Interviewer: The target is the VapC45 PIN like domain-containing protein from Alphaproteobacteria: MKVMVDNDLPPRLARVLHIIFEDEGDEIVALRDKFGRANLKDEEWIRELATEGRWAVLSADKRIAKQRPSRELFIGAGLVGFFFPPSLQKQALYRQAARVISLWPDIRDQVRLNANGCFEMPSKGRRFRQIGR

The starting nanobody, numbered sequentially, is: QVQLVESGGGLVQPGGSLRLSCAASGIILSKSNVGWYRQAPGKQRELVARSLSYGLTYYADSVKGRFTISRDNDKSTVYLQMNSLKPEDTAVYYCNIAEVNGNGNIATDSWGQGTQVTVSS

The two are predicted to dock like this:
């Protein structure tokens, strides 16, 4: 599973996840590490990821999923997005990492079962909810 | 001061090979993201290859399978092996080395002056 961590999340989150899950064949990278710059617009990195096969995205910016033009571009690129709720976005790195690690099997299942989509990560439990429905 | 010196460019026939080198001084290469970029006349500088400090590598689609980035941290040198060269690979090739701090942000971002690669029949 290939996962990109958007610029509004800490780049170290990507490194921690990659170290933990690389032995399971997963690849996790921060946007700025992958592209060598941080100033890409959403449409730029979405189009680049579309050319590389299937990617999942971790982000805290729900506007990508809530605004119809950006959501349609994201879904049309074949991406699966996981968006942090506000309560998780405000937490320290180790709590964010712990939550994402605990949900990793469910994230992998969402990516396997869905060709695309935007999902909110649950603050409690394990049920993902689709954004923009 | 960080100084980067590229070498290994030149004129080569289509299908040929070149190996670019980038010698770095004043930087800890093992803590750095490294990359090769190229710029053809009248075009924007484009990413060719990146190697992250934690082992991931990325290539532009146009060079995938033909080019290989590597590094020797002990010699503070970054390499680009270019095989099956095409006229479309003609450009000035630039080395980029970005040292990453403890937060994962770029602390230092350094560029070489470039080396010309010309692929001509």
């Amino acid at each position: 599973m290939k996962v990109m961590v958007d610029n509004d999340l800490p780049p170290r989150l990507a490194r921690v996840l990659h170290i933990i899950f690389e032995d399971e064949g997963d690849e996790i990278v921060a946007l700025r590490d992958k592209f060598g710059r941080a100033n890409l617009k959403d449409e730029e990195w979405i189009r680049e990821l579309a050319t590389e096969g299937r990617w999942a995205v971790l982000s805290a910016d729900k506007r990508i999923a809530k605004q119809r033009p950006s959501r349609e571009l994201f879904i049309g690129a074949g991406l699966v997005g996981f968006f942090f709720p506000p309560s998780l976005q405000k937490q320290a790195l180790y709590r964010q990492a712990a939550r994402v690690i605990s949900l990793w099997p469910d994230i992998r299942d969402q990516v396997r079962l869905n060709a695309n989509g935007c999902f909110e990560m649950p603050s409690k439990g394990r049920r993902f909810r689709q954004i923009g429905r | 001061q960080v100084q980067l010196v590229e070498s290994g460019g030149g004129l080569v026939q289509p299908g040929g090979s070149l190996r670019l080198s980038c010698a770095a001084s004043g930087i800890i290469l093992s803590k750095s993201n490294v990359g090769w970029y190229r710029q053809a006349p009248g075009k924007q500088r484009e990413l060719v290859a990146r190697s992250l400090s934690y082992g991931l590598t990325y290539y532009a689609d146009s060079v995938k399978g033909r080019f290989t980035i590597s590094r020797d941290n002990d010699k503070s040198t970054v390499y680009l092996q270019m095989n099956s060269l095409k006229p479309e690979d003609t450009a000035v090739y630039y080395c980029n080395i970005a040292e990453v701090n403890g937060n994962g942000n770029i602390a230092t971002d350094s560029w070489g002056q470039g080396t010309q690669v010309t692929v001509s029949s």

Designer: All structures and outcomes here are computational predictions, not measurements.

Interviewer: The first candidate is L56I/Y58W/G104R, in CDR2 and CDR3. The starting design has no reliable pose to show what these residues touch. Does the set improve binding, or is it a liability?

Designer: It's a predicted liability. The pose stays uncertain, so contacts can't explain why.

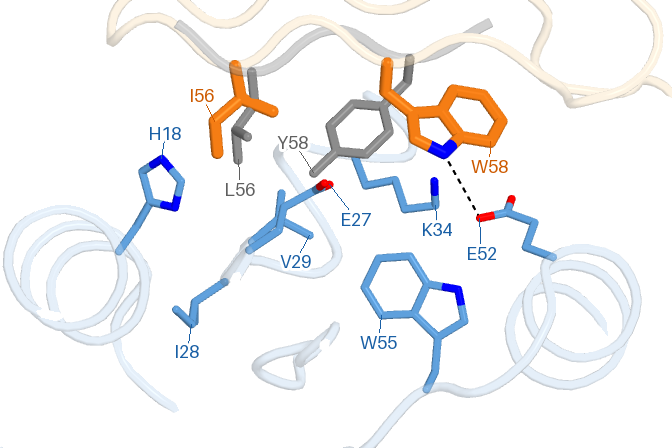
Y58W and L56I near target H18, E27 and W55, with old side chains gray, new ones orange and target residues blue. The close-ups each come from a single predicted structure, whose polar contacts are dashed; some don't hold up in repeat predictions, and the text doesn't count them.

Interviewer: Is Y54S, at another CDR2 position without defined contacts, a stronger binder?

Designer: No, it's predicted to be about equivalent. The serine only grazes target H18, and we keep the starting design.

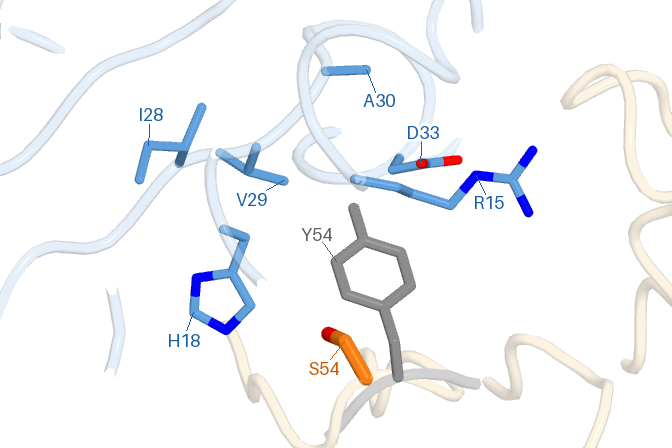
Y54S near target R15, H18 and D33.

Interviewer: R50N/L56R/N103D changes CDR2 and CDR3, again without known contacts. Does it retain less affinity?

Designer: Yes, less is predicted. There's still no dependable pose to interpret.

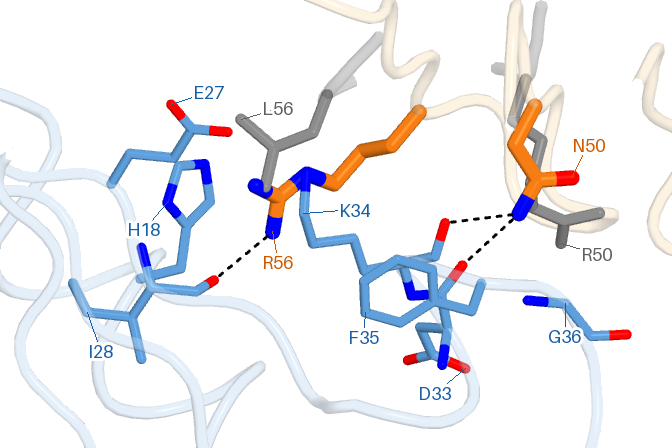
L56R and R50N near target H18, E27 and D33.

Interviewer: Tell me whether G104L, replacing a CDR3 glycine with no established partners, affects binding.

Designer: It seems to: predicted binding improves, and this becomes the working design. Leucine packs against the target's helical R12, R15, V16 and I19, while its backbone hydrogen-bonds to R15. It probably anchors the loop on a nonpolar patch that glycine can't fill.

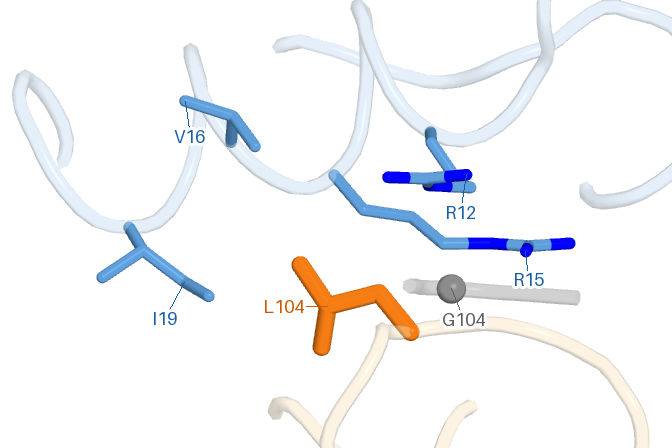
G104L by target R12, R15, V16 and I19, with the old binder overlaid on the new pose.

Interviewer: Next is K31I/Y54S/I106D. K31 in CDR1 has no steady contact, Y54 packs against target R15 and H18 and hydrogen-bonds to D33, and I106 in CDR3 brushes R15. Improvement or liability?

Designer: A predicted improvement, and we carry all three forward. D106 forms a salt bridge with target R15, though near the similarly charged D33. I31 makes no steady contact, S54 grazes H18, and binder L104 loses its contacts with R15. The salt bridge may outweigh the losses, but its effect isn't isolated.

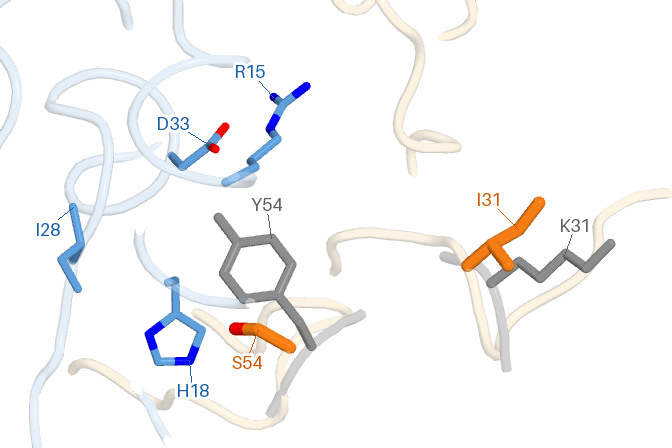
Y54S and K31I with target R15, H18 and D33.

Interviewer: N105 in CDR3 has no steady partner. Is N105D stronger than the working design?

Designer: No, it's modelled as about equivalent. The aspartate finds no partner either, and we leave it out.

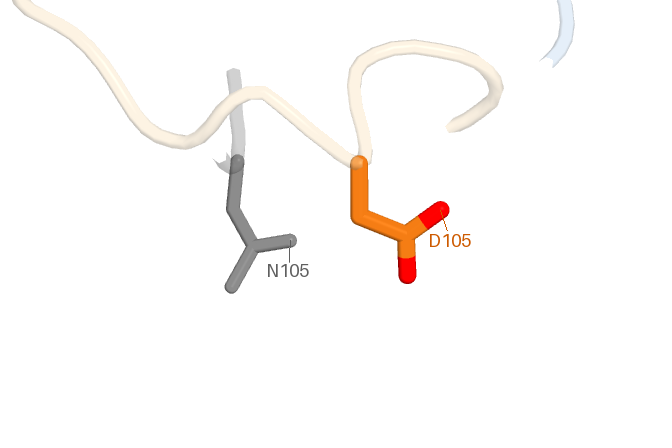
N105D, with the old binder overlaid on the new pose and no target residue close enough to draw.

Interviewer: A98S/V100I/G102Y/N105D is all CDR3. V100 packs against target R15, G102's backbone hydrogen-bonds to R12, and the other two lack steady contacts. Does it retain less affinity?

Designer: No, it's predicted to hold more, and becomes the working design. D105 now packs against target P10, P11 and R12, salt-bridges R12 and hydrogen-bonds to its backbone. I100 packs against R15, and L104 regains its backbone bond there. S98 and Y102 have no steady contacts. Since N105D alone was neutral, its neighbours may reshape the loop to bring it within reach.

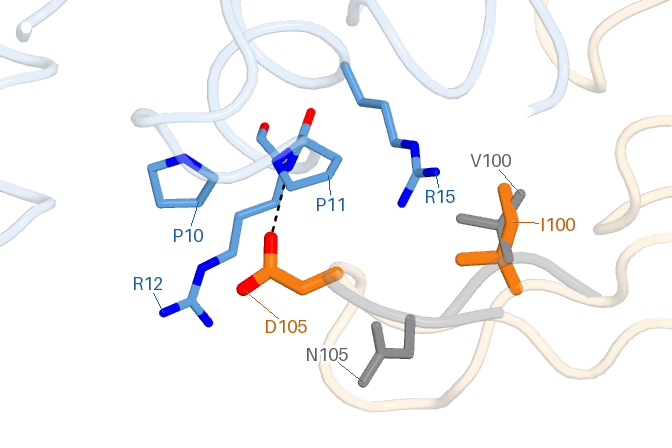
N105D and V100I by target P10, P11, R12 and R15, with the old binder overlaid on the new pose.

Interviewer: The binder's N33, in CDR1, hydrogen-bonds to the target's D33. Does N33R affect binding?

Designer: It seems to: predicted binding weakens sharply, and no reliable pose remains. Arginine could pair with aspartate, but may be too long here, or repelled by target R15 and R32.

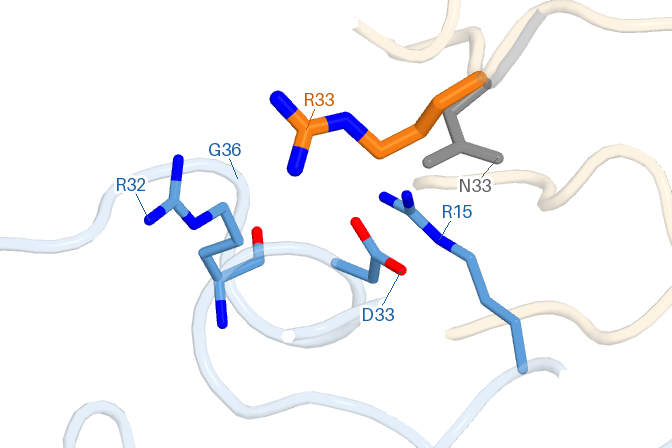
N33R near target R15, R32 and D33, with the variant overlaid on the earlier pose.

Interviewer: Take N33D/S98F/I100L/D105V. Binder N33 bonds to target D33, S98 has no steady contact, I100 packs against R15, and D105 engages P10, P11 and R12. Help or liability?

Designer: A large predicted liability, with no trustworthy pose. Putting an acid beside target D33 and removing the salt bridge to R12 are both plausible causes, but can't be separated.

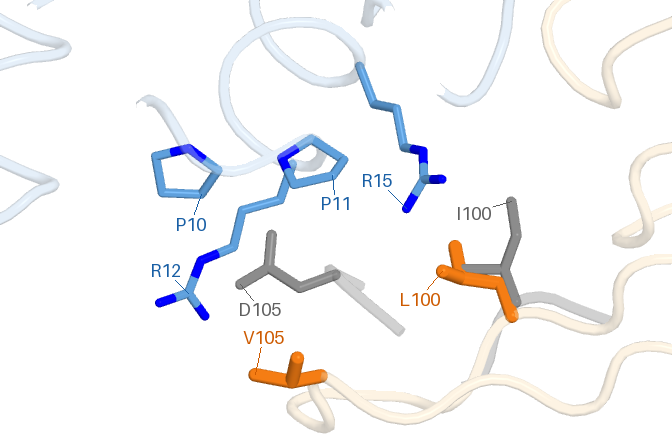
D105V and I100L near target P10, P11, R12 and R15, with the variant overlaid on the earlier pose.

Interviewer: L56 in CDR2 packs against target H18 and E27. Is L56Y a stronger binder?

Designer: No, it's predicted to be far weaker, and the pose becomes uncertain. The site may suit leucine's shape better than a large, rigid ring.

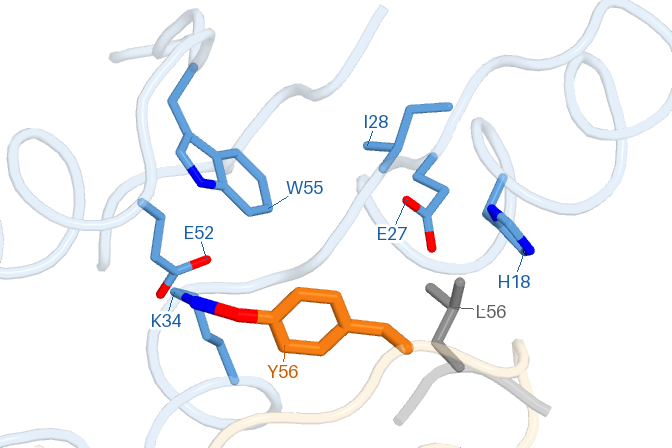
L56Y near target H18 and E27.

Interviewer: N33D/L56F/L104S changes the residues meeting target D33, H18 and E27, and R12 and R15, respectively. Does it retain less affinity?

Designer: Yes, far less is predicted, with no settled pose. Charge repulsion, a ring at binder position 56 and loss of the leucine anchor could each contribute.

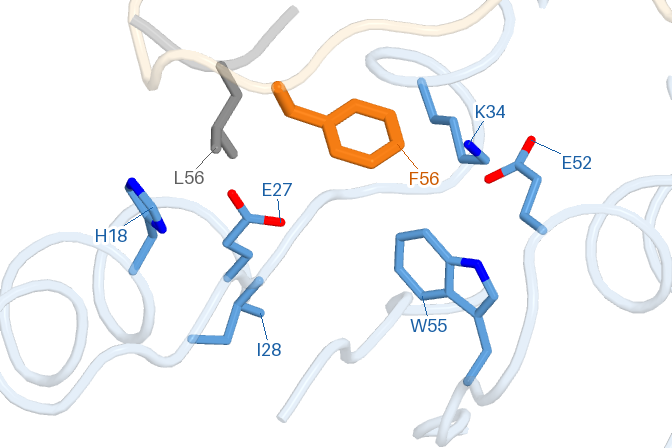
L56F near target H18 and E27.

Interviewer: Does N33S, shortening the binder's hydrogen-bond partner for target D33, affect binding?

Designer: It seems to: modelled binding weakens greatly. Serine makes no steady contact, binder Y58 loses target W55, and L104 loses R12 and its backbone bond to R15. Asparagine's size and polarity may help seat the surrounding loops.

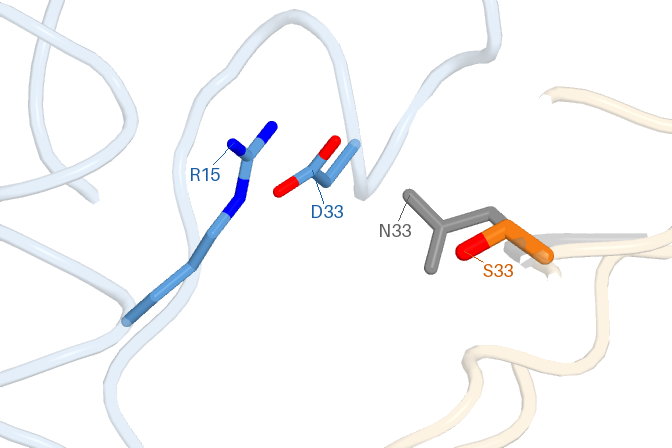
N33S near target R15 and D33.

Interviewer: Consider R50G/Y58Q/N103D. R50 bonds to target D33's backbone and packs against G36. Y58 bonds to E27 and packs against E27, V29, K34 and W55. N103 has a backbone bond to R12. Improvement or liability?

Designer: A large predicted liability, leaving no dependable pose. Stripping two large contacting side chains from CDR2 is a likely cause, though no substitution is isolated.

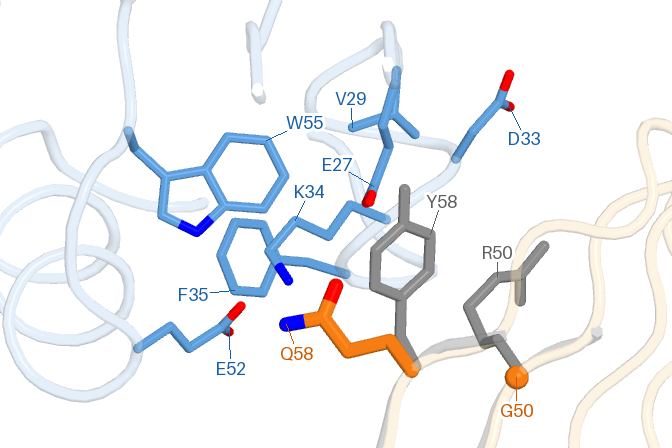
Y58Q and R50G near target E27, V29, D33 and W55, with the variant overlaid on the earlier pose.

Interviewer: D105 lies against target P10 and P11 and salt-bridges R12. Is D105R stronger?

Designer: No, far weaker in the prediction. The salt bridge goes, the arginine sits near the target's positive R32, and binder L104 loses R12 and its backbone bond to R15. This basic surface probably disfavors another positive charge.

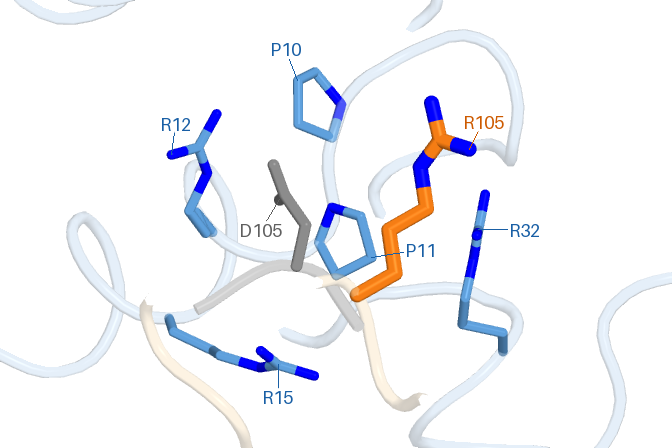
D105R with target R12, R15 and R32.

Interviewer: D109 in CDR3 has no steady target contact. Does D109S retain less affinity?

Designer: No, it's predicted to hold more, so we adopt it. Serine has no steady contact either, but L104 gains packing against target R15 and V16, and D106 re-forms its salt bridge with R15. Binder N33 loses its bond to target D33, I100 its packing against R15, and D105 its bond to R12's backbone. The effect looks indirect, perhaps a resettling of the loop.

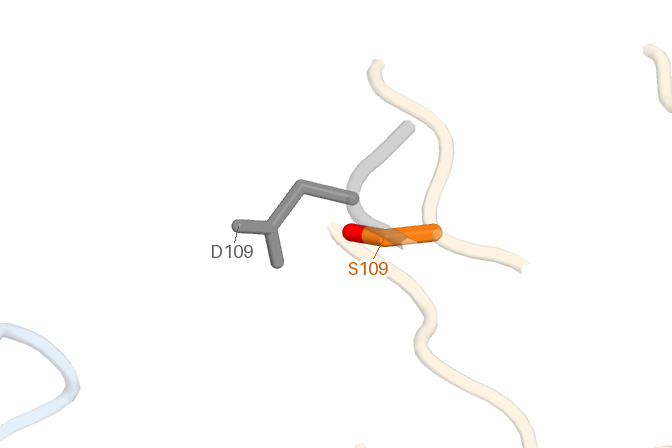
D109S, with no target residue close enough to draw.

Interviewer: N103 now just brushes target R12. Does N103Y affect binding?

Designer: Not appreciably, in the prediction. Tyrosine also brushes R12, while L104 loses packing against R12, R15 and V16. The contacts don't explain why that costs so little. We keep asparagine.

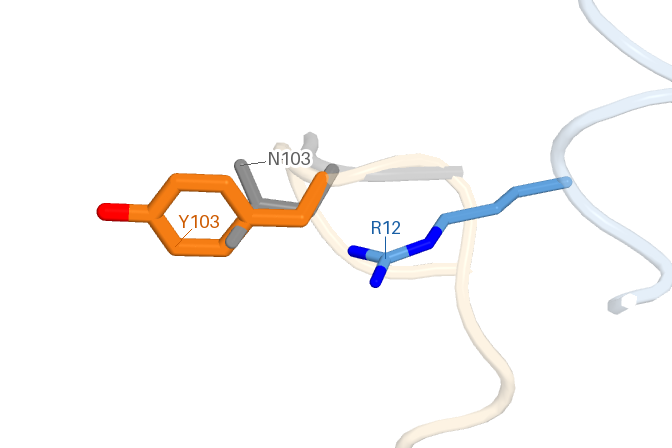
N103Y beside target R12.

Interviewer: Which design is best overall?

Designer: The one carrying K31I/Y54S/A98S/V100I/G102Y/G104L/N105D/I106D/D109S, with a confident modelled interface and far better predicted binding than the start: QVQLVESGGGLVQPGGSLRLSCAASGIILSISNVGWYRQAPGKQRELVARSLSSGLTYYADSVKGRFTISRDNDKSTVYLQMNSLKPEDTAVYYCNISEINYNLDDATSSWGQGTQVTVSS

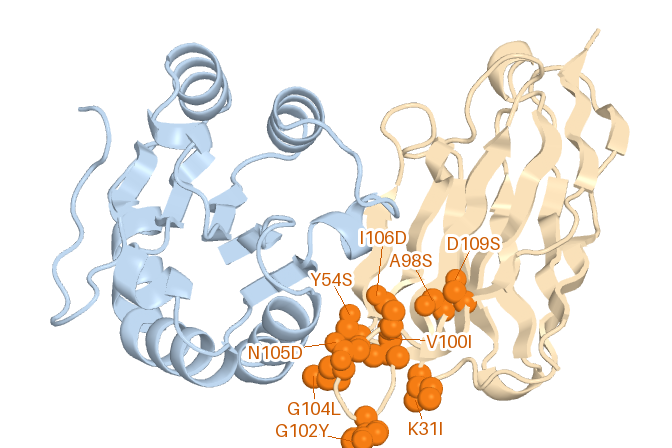
The final complex, with the target pale blue, the binder pale orange and side chains that differ from the start as orange spheres.

Interviewer: What does this target want from a binder?

Designer: The predictions favor a CDR3 with leucine at 104 against target R12, R15, V16 and I19, followed by aspartates at 105 and 106 to pair with R12 and R15. In CDR2, they favor keeping leucine at 56 against H18 and E27, tyrosine at 58 across E27, V29, K34 and W55, and R50 and L52 by target D33, though only position 56 is tested alone.

The binder's framework also takes part: Y37 bonds to target G36's backbone, L47 packs against F35, and K64 salt-bridges E52. D61 bonds to T51, despite sitting near the acidic E48 and E52.

The predictions disfavor a positive charge at binder position 105, an aromatic ring at 56 and replacing N33, even though its hydrogen bond is absent from the final model. They also favor serine over aspartate at 109, so residues that don't touch the target can still matter.